# Side-chain substitutions in a nanobody modelled against a halocyanin domain

The target was a halocyanin domain-containing protein from Halorubraceae.

Target sequence: MTASGLLRRRRFARYAGTALTISLTGCTGGEDESLPESDDTASTAEGLVDRTGQDRVTVEVGAGADGVQFAPAEIRISVGTTVIWEWTGRGGGHNVVEAEGTFVSHEDRGTTDEAGYTFEHMFDETGSYEYVCQPHAKQGMSGSVDVIA

Starting nanobody, numbered sequentially along the chain: QVQLVESGGGLVQAGGSLRLSCAASRRTSFGLNIAWFRQAPGKEREFVAKISGLDDTTTYGDSVKGRFTISRDNAEYLVYLQMDSLKPEDTAVYYCAAGNPFITRFREEDAKYWGQGTQVTVSS

Predicted starting complex, target first:
Amino acid sequence: MTASGLLRRRRFARYAGTALTISLTGCTGGEDESLPESDDTASTAEGLVDRTGQDRVTVEVGAGADGVQFAPAEIRISVGTTVIWEWTGRGGGHNVVEAEGTFVSHEDRGTTDEAGYTFEHMFDETGSYEYVCQPHAKQGMSGSVDVIA
Amino acid sequence: QVQLVESGGGLVQAGGSLRLSCAASRRTSFGLNIAWFRQAPGKEREFVAKISGLDDTTTYGDSVKGRFTISRDNAEYLVYLQMDSLKPEDTAVYYCAAGNPFITRFREEDAKYWGQGTQVTVSS
């Protein structure tokens, strides 16, 4: 039950360092998943997915049961990684708009609902990059990319 | 990185109209919140109008509501400030500013990018 963050999906604060918020299923009960099955979606906090060391990382646009999610929503990558957003075709029209104008999938502020459409961005500077799907931002359709050296 | 350029300022008689334009150096910035601020001599910078990057919702400062209109031109990648029924107290340097579209109340400290400003002078 759980509030899978039920209402907490909209909270993108990193829990690093703070033991808060519960994933009821003991979430991080195995506090140390020392086994690196990191290719999977295993994450250390709140759904952050570590993809450091990879050259290319894919994020689905239109994920989830209702099709209005990015999956994975929060990722960590190394400088130099290209992220590929790939549309599933679900959830209606989507776009990717970064909060500081660093990248945008549709310069005309348009959207697409075409399955298989892709948008790519190579991250050449460290930092935290937050983005949303404009038409679905109020429904929580957002994500982030944490770029480390 | 993102540079904003205002244009359209000038001298106009009270009661007249003027339209300012704001262009961003990168089209990727067109989806940000875009706002106008103004600063009259000896006064603090004042919020004038904002258009949301997410849904084009507009907000106006009390002193200009009903007289000024902010709008977005997607074909030309411009944001306009139409200023009607101008008064001498509208005399100021007008600045275009841009920032995070996720912020609903867009205040001066929320603006990340600023233009150099354009002078508007309203003669009585």
């Amino acid at each position: 039950m759980t509030a899978s963050g039920l209402l907490r999906r909209r909270r993108f604060a990193r829990y690093a360092g703070t033991a808060l918020t519960i994933s009821l299923t003991g979430c991080t009960g195995g506090e140390d998943e020392s086994l690196p099955e990191s290719d999977d979606t295993a994450s250390t906090a709140e759904g952050l997915v570590d993809r450091t060391g990879q050259d290319r990382v894919t994020v689905e646009v239109g994920a989830g049961a209702d099709g209005v999610q990015f999956a994975p929503a929060e990722i960590r990558i190394s400088v130099g990684t290209t992220v590929i957003w790939e549309w599933t075709g679900r959830g209606g029209g989507h776009n990717v708009v970064e909060a500081e104008g660093t990248f945008v999938s549709h310069e005309d502020r348009g959207t697409t609902d075409e399955a298989g459409y892709t948008f790519e961005h190579m991250f050449d500077e460290t930092g935290s990059y937050e983005y949303v799907c404009q038409p679905h931002a109020k429904q929580g359709m957002s994500g982030s990319v944490d770029v480390i050296a | 990185q993102v540079q904003l350029v205002e244009s359209g300022g000038g001298l106009v008689q009270a009661g007249g109209s003027l339209r300012l334009s704001c262009a961003a150096s990168r089209r990727t910035s067109f989806g940000l919140n875009i706002a106008w601020f103004r600063q009259a001599p000896g006064k603090e910078r004042e919020f004038v109008a904002k258009i949301s990057g997410l849904d084009d919702t507009t907000t106006y400062g009390d002193s200009v509501k009903g007289r000024f209109t902010i709008s977005r031109d997607n074909a030309e990648y411009l944001v306009y400030l139409q200023m009607d029924s101008l008064k001498p107290e509208d005399t100021a340097v007008y600045y275009c500013a841009a920032g995070n579209p996720f912020i609903t109340r867009f205040r001066e400290e929320d603006a990340k990018y600023w233009g150099q400003g354009t002078q508007v002078t309203v003669s009585s």

All structures, and all verdicts on whether binding rose, fell or held, were computed rather than measured.

1. The first design introduced P101V in CDR3, and predicted binding was much stronger. The starting nanobody could not be placed reliably on the target, whereas Val101 lay against target Ala99 and joined it in a hydrogen bond between the two backbones. Proline lacks an amide hydrogen and restricts the chain, so valine may have freed the loop to pair in this way. This design became the parent sequence.

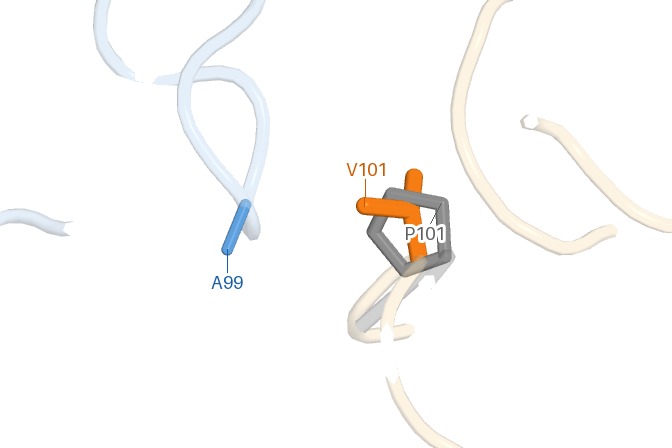
P101V beside target Ala99, with the old side chain in gray, the new one in orange and target residues in blue. Throughout, dashed lines are the polar contacts of just the one model drawn; the discussion ignores those that don't recur across predictions.

2. L54W, in CDR2, was predicted to be damaging. Leu54 had only grazed target Arg109, Val132 and Gln134, while tryptophan rested on target Ala137. Binder Phe102 gained contact with target Tyr131, but binder Tyr77 lost its contact with target Glu107. The large ring may have been accommodated at the expense of the fit elsewhere, and leucine was kept.

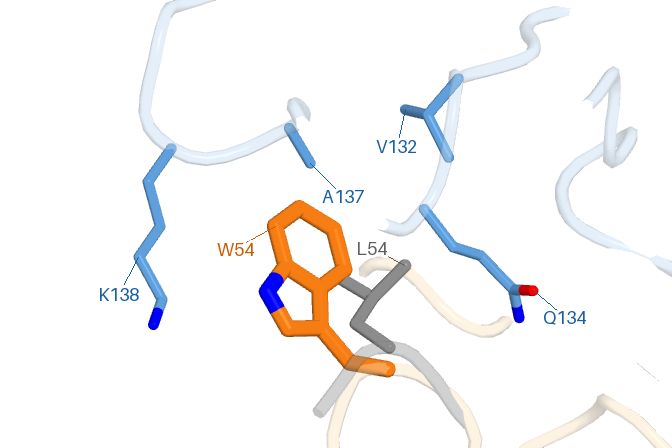
L54W with target Val132, Gln134, Ala137 and Lys138.

3. With G31N/N100S, in CDR1 and CDR3, predicted affinity was higher. Gly31 had made scant contact, but the amide-bearing Asn31 met target Val104 and hydrogen-bonded to target Gln134 and the backbone of target Glu107. Binder Ser100 sat more loosely against target Ala99 and Glu100 than asparagine had, and binder Asn74 lost its hydrogen bond to target Arg109. The new polar contacts were a plausible source of the gain, though neither substitution was tested alone. Both entered the parent sequence.

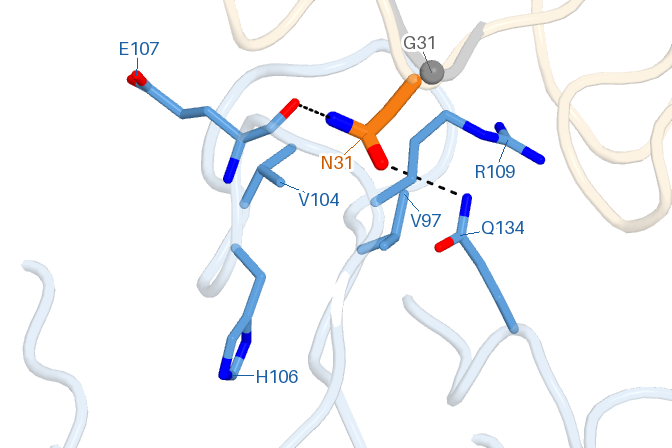
G31N among target Val104, Glu107, Arg109 and Gln134.

4. S29L/R105E, again in CDR1 and CDR3, was predicted to be advantageous. Neither original residue had held a lasting contact; afterwards Leu29 merely brushed target Glu100, and binder Glu105 remained uninvolved. Elsewhere, binder Arg26 gained a hydrogen bond to the backbone of target Gly101, and binder Asn74 recovered its bond to target Arg109. The benefit was perhaps indirect, through the way the loops settled. Both substitutions were carried forward.

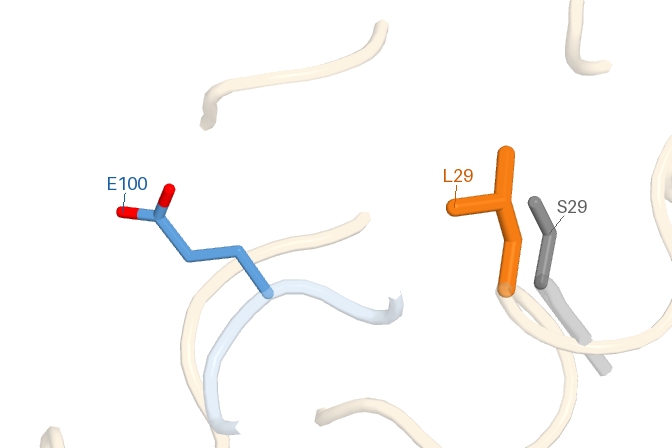
S29L near target Glu100.

5. Predicted binding was weaker with L54Q. Leucine in the parent sequence now lay against target Ala137, and glutamine did too, but a polar amide is a less natural partner for a methyl group. Hydrogen bonds also disappeared from binder Asn31, Asn74 and Tyr113 to target Gln134, Arg109 and the Glu100 backbone, respectively, suggesting a disturbance beyond CDR2. The substitution was discarded.

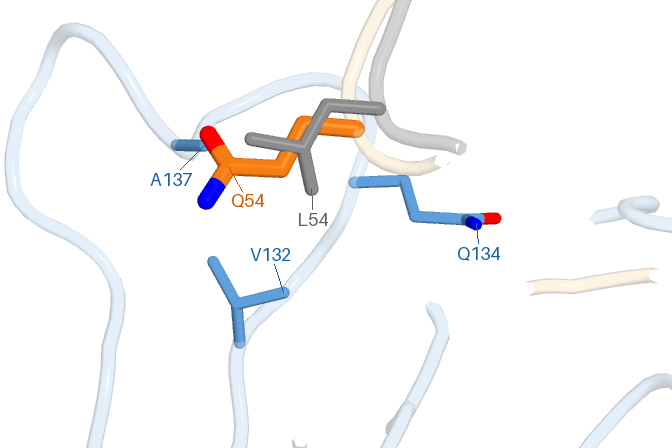
L54Q with target Val132, Gln134 and Ala137.

6. F102L/Y113R was predicted to be tolerated, with affinity about level. In CDR3, Phe102 had covered target Ser4, Ala99, Glu130 and Val132, of which the smaller leucine retained Ala99 and Glu130. Arg113 preserved the tyrosine's hydrogen bond to the backbone of target Glu100 and added a salt bridge to that residue, although binder Lys112 no longer nestled against it. Gains and losses may have cancelled, and the parent sequence stood.

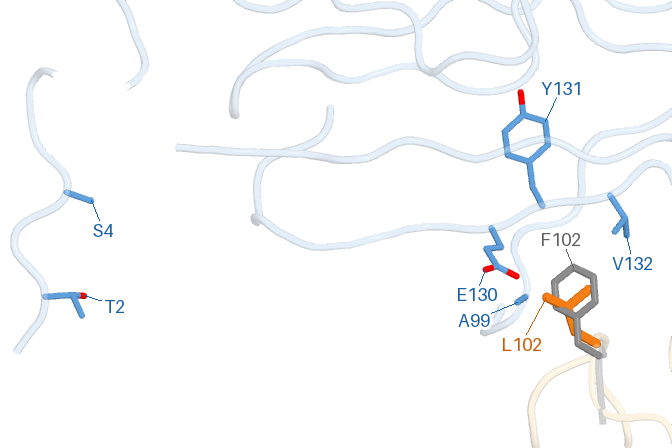
F102L with target Ser4, Ala99, Glu130 and Val132.

7. For S100V/V101Y, predicted affinity was far lower. Binder Val100 sat more closely against target Ala99 and Glu100. Tyr101 spread across target Val97, Glu98, Ala99 and Val132 and hydrogen-bonded to the backbones of both valines, but the main-chain pairing with Ala99 was gone. Binder Phe102 also lost target Glu130 and Val132, and Asn74 its bond to target Arg109. The added bulk may have displaced more useful contacts than it made. Neither substitution was kept.

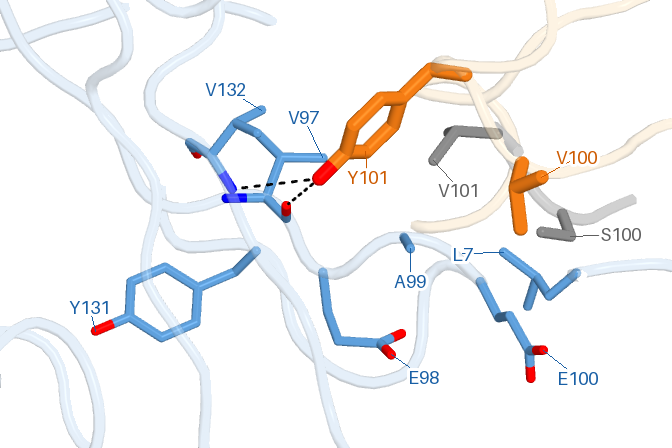
V101Y and S100V with target Val97, Glu98, Ala99, Glu100 and Val132.

8. The pair T28S/D55L was predicted to be damaging. In CDR1, serine reproduced the threonine's hydrogen bond to the backbone of target Gly101 and its contacts with that residue and target Val104. In CDR2, Asp55 had formed a salt bridge with target Lys138, which leucine could only lean against. The missing charge pair was the likelier cause, though it was not isolated, and the design was set aside.

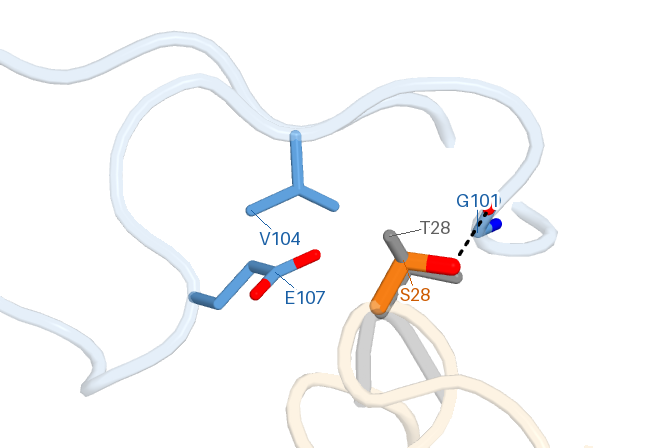
T28S with target Gly101, Val104 and Glu107.

9. L32W, in CDR1, made predicted binding much weaker. Leu32 had rested against target Glu100; tryptophan extended to target Gly101 as well, and binder Ser100 gained a hydrogen bond to the backbone of target Ala99. However, neighbouring Asn31 lost its hold on target Val104 and Glu107, and binder Asn74 its bond to target Arg109. The indole was probably too large to fit without moving CDR1, and leucine stayed.

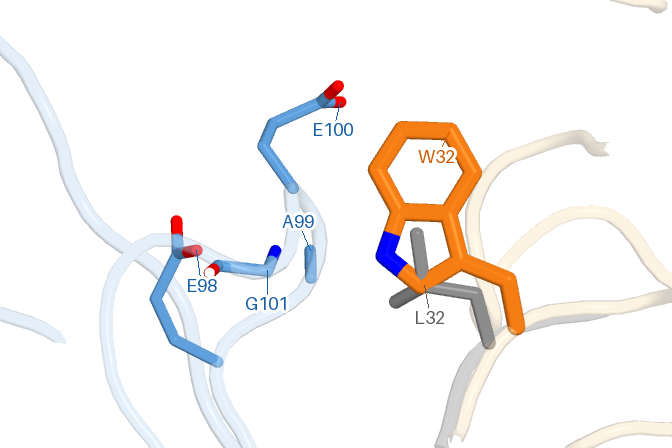
L32W with target Glu98, Ala99, Glu100 and Gly101.

10. Predicted affinity was essentially unchanged by N31G/V101I. Glycine gave up the asparagine's hydrogen bonds and only skimmed target Arg109 and Gln134, while binder Leu54 lost contact with target Ala137. Isoleucine, branched like valine, preserved both the backbone pairing and the close contact with target Ala99. Either Asn31 mattered less than its contacts suggested or isoleucine compensated. The parent sequence was retained.

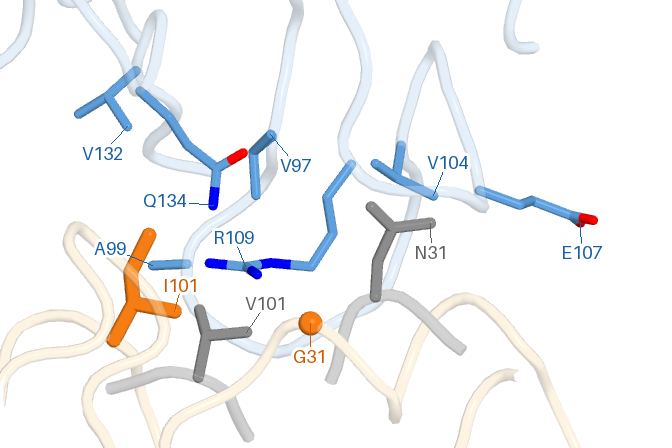
N31G and V101I with target Ala99, Val104, Glu107, Arg109 and Gln134.

11. D56W/T104S was predicted to be severely damaging. Asp56 in CDR2 had formed a salt bridge with target Arg109, whereas Thr104 in CDR3 had only a glancing contact with target Ala3. After the substitutions, the nanobody could no longer be positioned with confidence. Exchanging a paired carboxylate for a bulky neutral ring seemed the more disruptive step, although the two effects were not separated. Both substitutions were dropped.

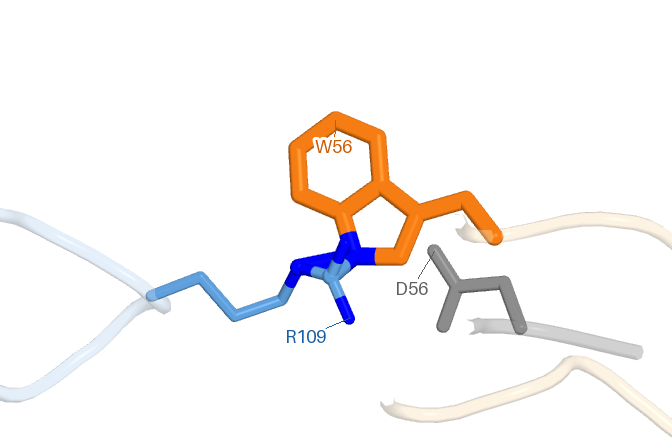
D56W beside target Arg109.

12. With L54H/T104L, predicted binding was far weaker. His54 lay against target Ala137 as leucine had, and binder Leu104 lacked even the threonine's faint contact with target Ala3. These small differences did not explain so large a decline. The polar ring may have suited position 54 poorly, but the CDR3 substitution could also have contributed. The parent sequence was left as it was.

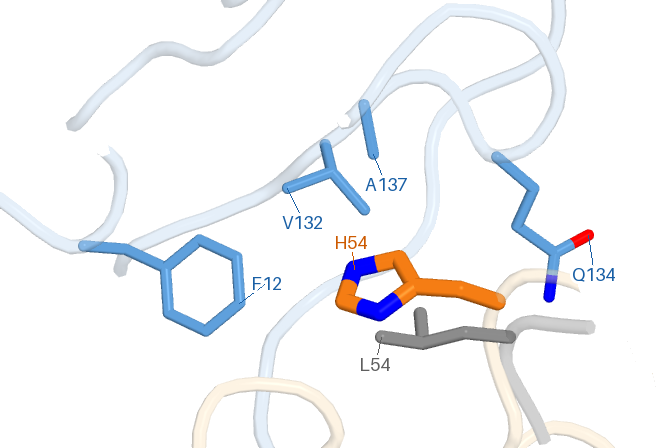
L54H with target Val132, Gln134 and Ala137.

13. L54Y lowered predicted affinity sharply. Tyrosine reached target Val132 in addition to Ala137 and hydrogen-bonded to the latter's backbone, but the nanobody moved on the target. New contacts arose, including one from binder Asn74 to target Asp108, while the hydrogen bonds of binder Asn31, Asn74 and Tyr113 to target Gln134, Arg109 and Glu100 were lost. Leucine was kept: with aromatic and polar replacements all faring worse, the site appeared to prefer a moderate aliphatic side chain.

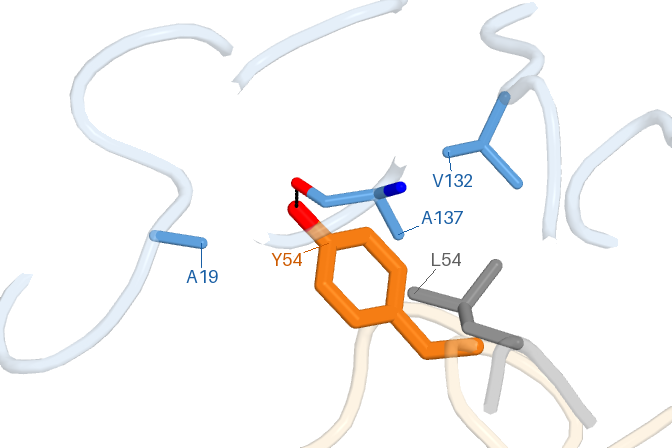
L54Y with target Val132 and Ala137, the earlier binder superimposed on the new pose.

14. S52Q/G53N, in CDR2, was predicted to be tolerated, leaving binding much as before. Gln52, like serine, was only marginally in touch with target Arg109. Asn53 preserved the glycine's hydrogen bonds to target Arg109 and Gln134, presumably because these came from the binder's main chain and needed no particular side chain. Binder Asn31 lost its bond to target Gln134 without evident net cost. The design was not adopted.

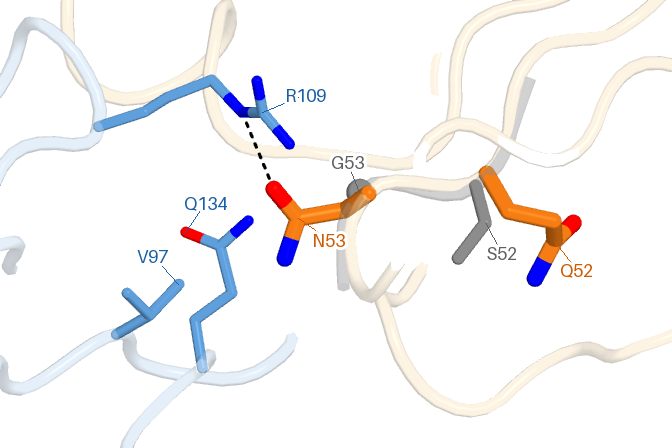
G53N and S52Q with target Val97, Arg109 and Gln134.

15. Predicted affinity was much lower for F30S/N31T, in CDR1. Phe30 had lain against target Arg109, a favourable arrangement for an aromatic ring and a cation, and serine made no lasting contact. Thr31 met Arg109 instead, abandoning the asparagine's contacts with target Val104, Glu107 and Gln134. Since an earlier design had tolerated the removal of Asn31, loss of the ring was the stronger suspect, though threonine may have added harm. Neither substitution was retained.

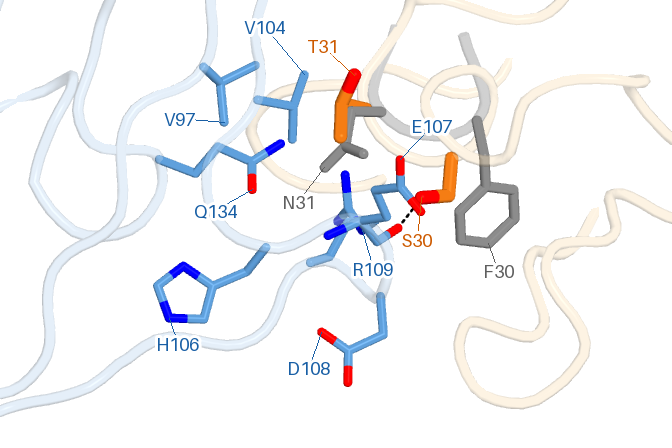
N31T and F30S with target Val104, Glu107, Arg109 and Gln134.

16. R26V/G99K, in CDR1 and CDR3, gave weaker predicted binding. Valine lost the hydrogen bond from Arg26 to the backbone of target Gly101. Binder Gly99 had just reached target Ala99, but lysine found no stable partner, and binder Tyr113 lost its bond to the backbone of target Glu100. Either the shorter side chain or a less flexible CDR3 could have loosened the grip on this target loop. The parent sequence remained.

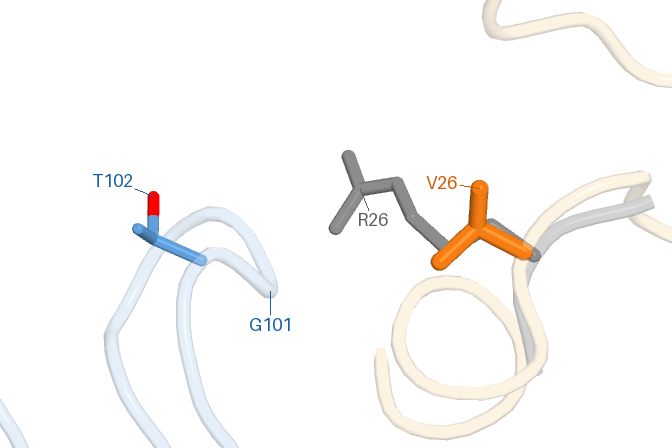
R26V near target Gly101 and Thr102.

17. F30Y/D56Y was predicted to be highly damaging. Both original binder residues had engaged target Arg109, Phe30 through its ring and Asp56 through a salt bridge, and with the two tyrosines no dependable binding arrangement emerged. As with D56W, an aromatic ring had replaced the acid in a design that could not be placed, which pointed to Asp56 without clearing the added hydroxyl at position 30. The design was rejected.

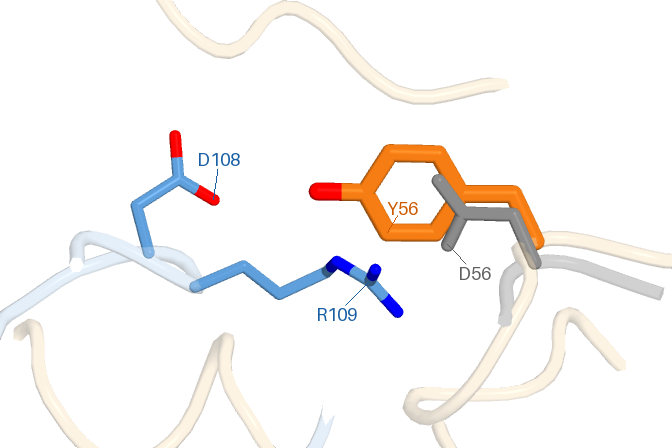
D56Y with target Asp108 and Arg109.

18. F30E left predicted binding far weaker. In place of the ring contact with target Arg109, Glu30 hydrogen-bonded to that residue through its own backbone, and to the backbone of target Asp108, whose negative charge lay close by. The nanobody shifted: binder Arg26 and Thr28 lost their bonds to target Gly101, and Arg27 its contact with target Glu107. Loss of the ring, perhaps compounded by repulsion, seemed to have dislodged CDR1. Phenylalanine was kept.

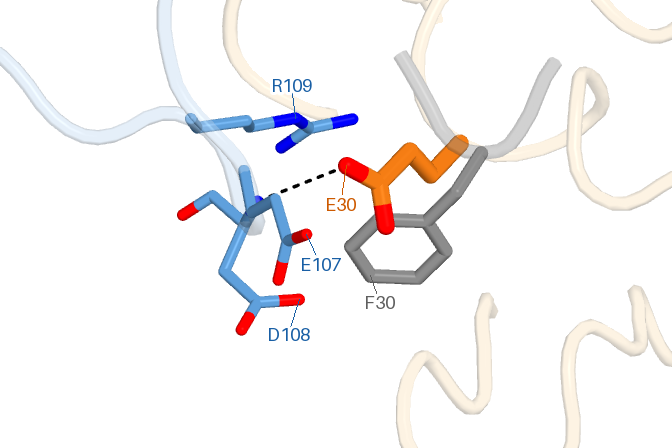
F30E with target Glu107, Asp108 and Arg109.

The best design overall was the fourth, carrying S29L/G31N/N100S/V101V's parent substitution P101V and R105E. Its interface was modelled with confidence, and its predicted binding was far stronger than that of the starting nanobody.

Final sequence: QVQLVESGGGLVQAGGSLRLSCAASRRTLFNLNIAWFRQAPGKEREFVAKISGLDDTTTYGDSVKGRFTISRDNAEYLVYLQMDSLKPEDTAVYYCAAGSVFITEFREEDAKYWGQGTQVTVSS

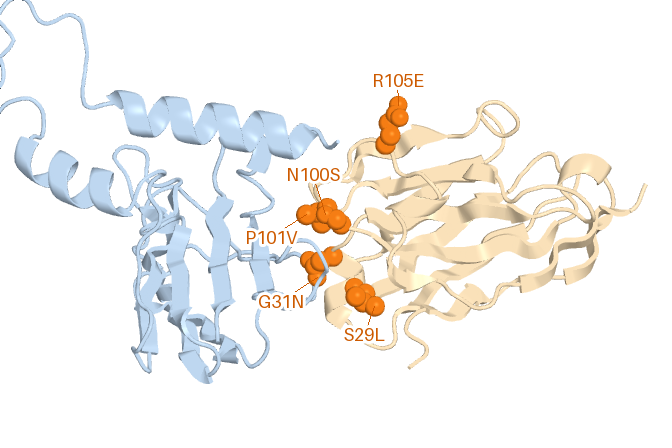
The whole final complex, with the target in pale blue, the binder in pale orange and the side chains that differ from the start as orange spheres.

The predictions favoured a binder that held both the target loop from Ala99 to Gly101 and the region around target Arg109. At the loop, they favoured a branched aliphatic residue at binder position 101, valine or possibly isoleucine, whose backbone paired with Ala99. Binder Leu32, Phe102, Lys112 and Tyr113 supported that contact, and Arg26 and Thr28 hydrogen-bonded to the backbone of Gly101. Around Arg109, they favoured phenylalanine at binder position 30 and an acid at 56, aided by the backbone of Gly53 and by framework Asn74. Towards target Ala137 and Lys138, they favoured leucine at binder position 54 and an acid at 55. The case for both acids rested on paired substitutions.

Binder positions 31, 52, 53, 102 and 113 admitted some variation in the combinations tried. The predictions disfavoured proline at 101, tryptophan at 32, aromatic or polar residues at 54, a negative charge at 30, and designs that gave up either CDR2 salt bridge. Larger rings often made new local contacts, yet predicted binding fell as established contacts elsewhere were lost.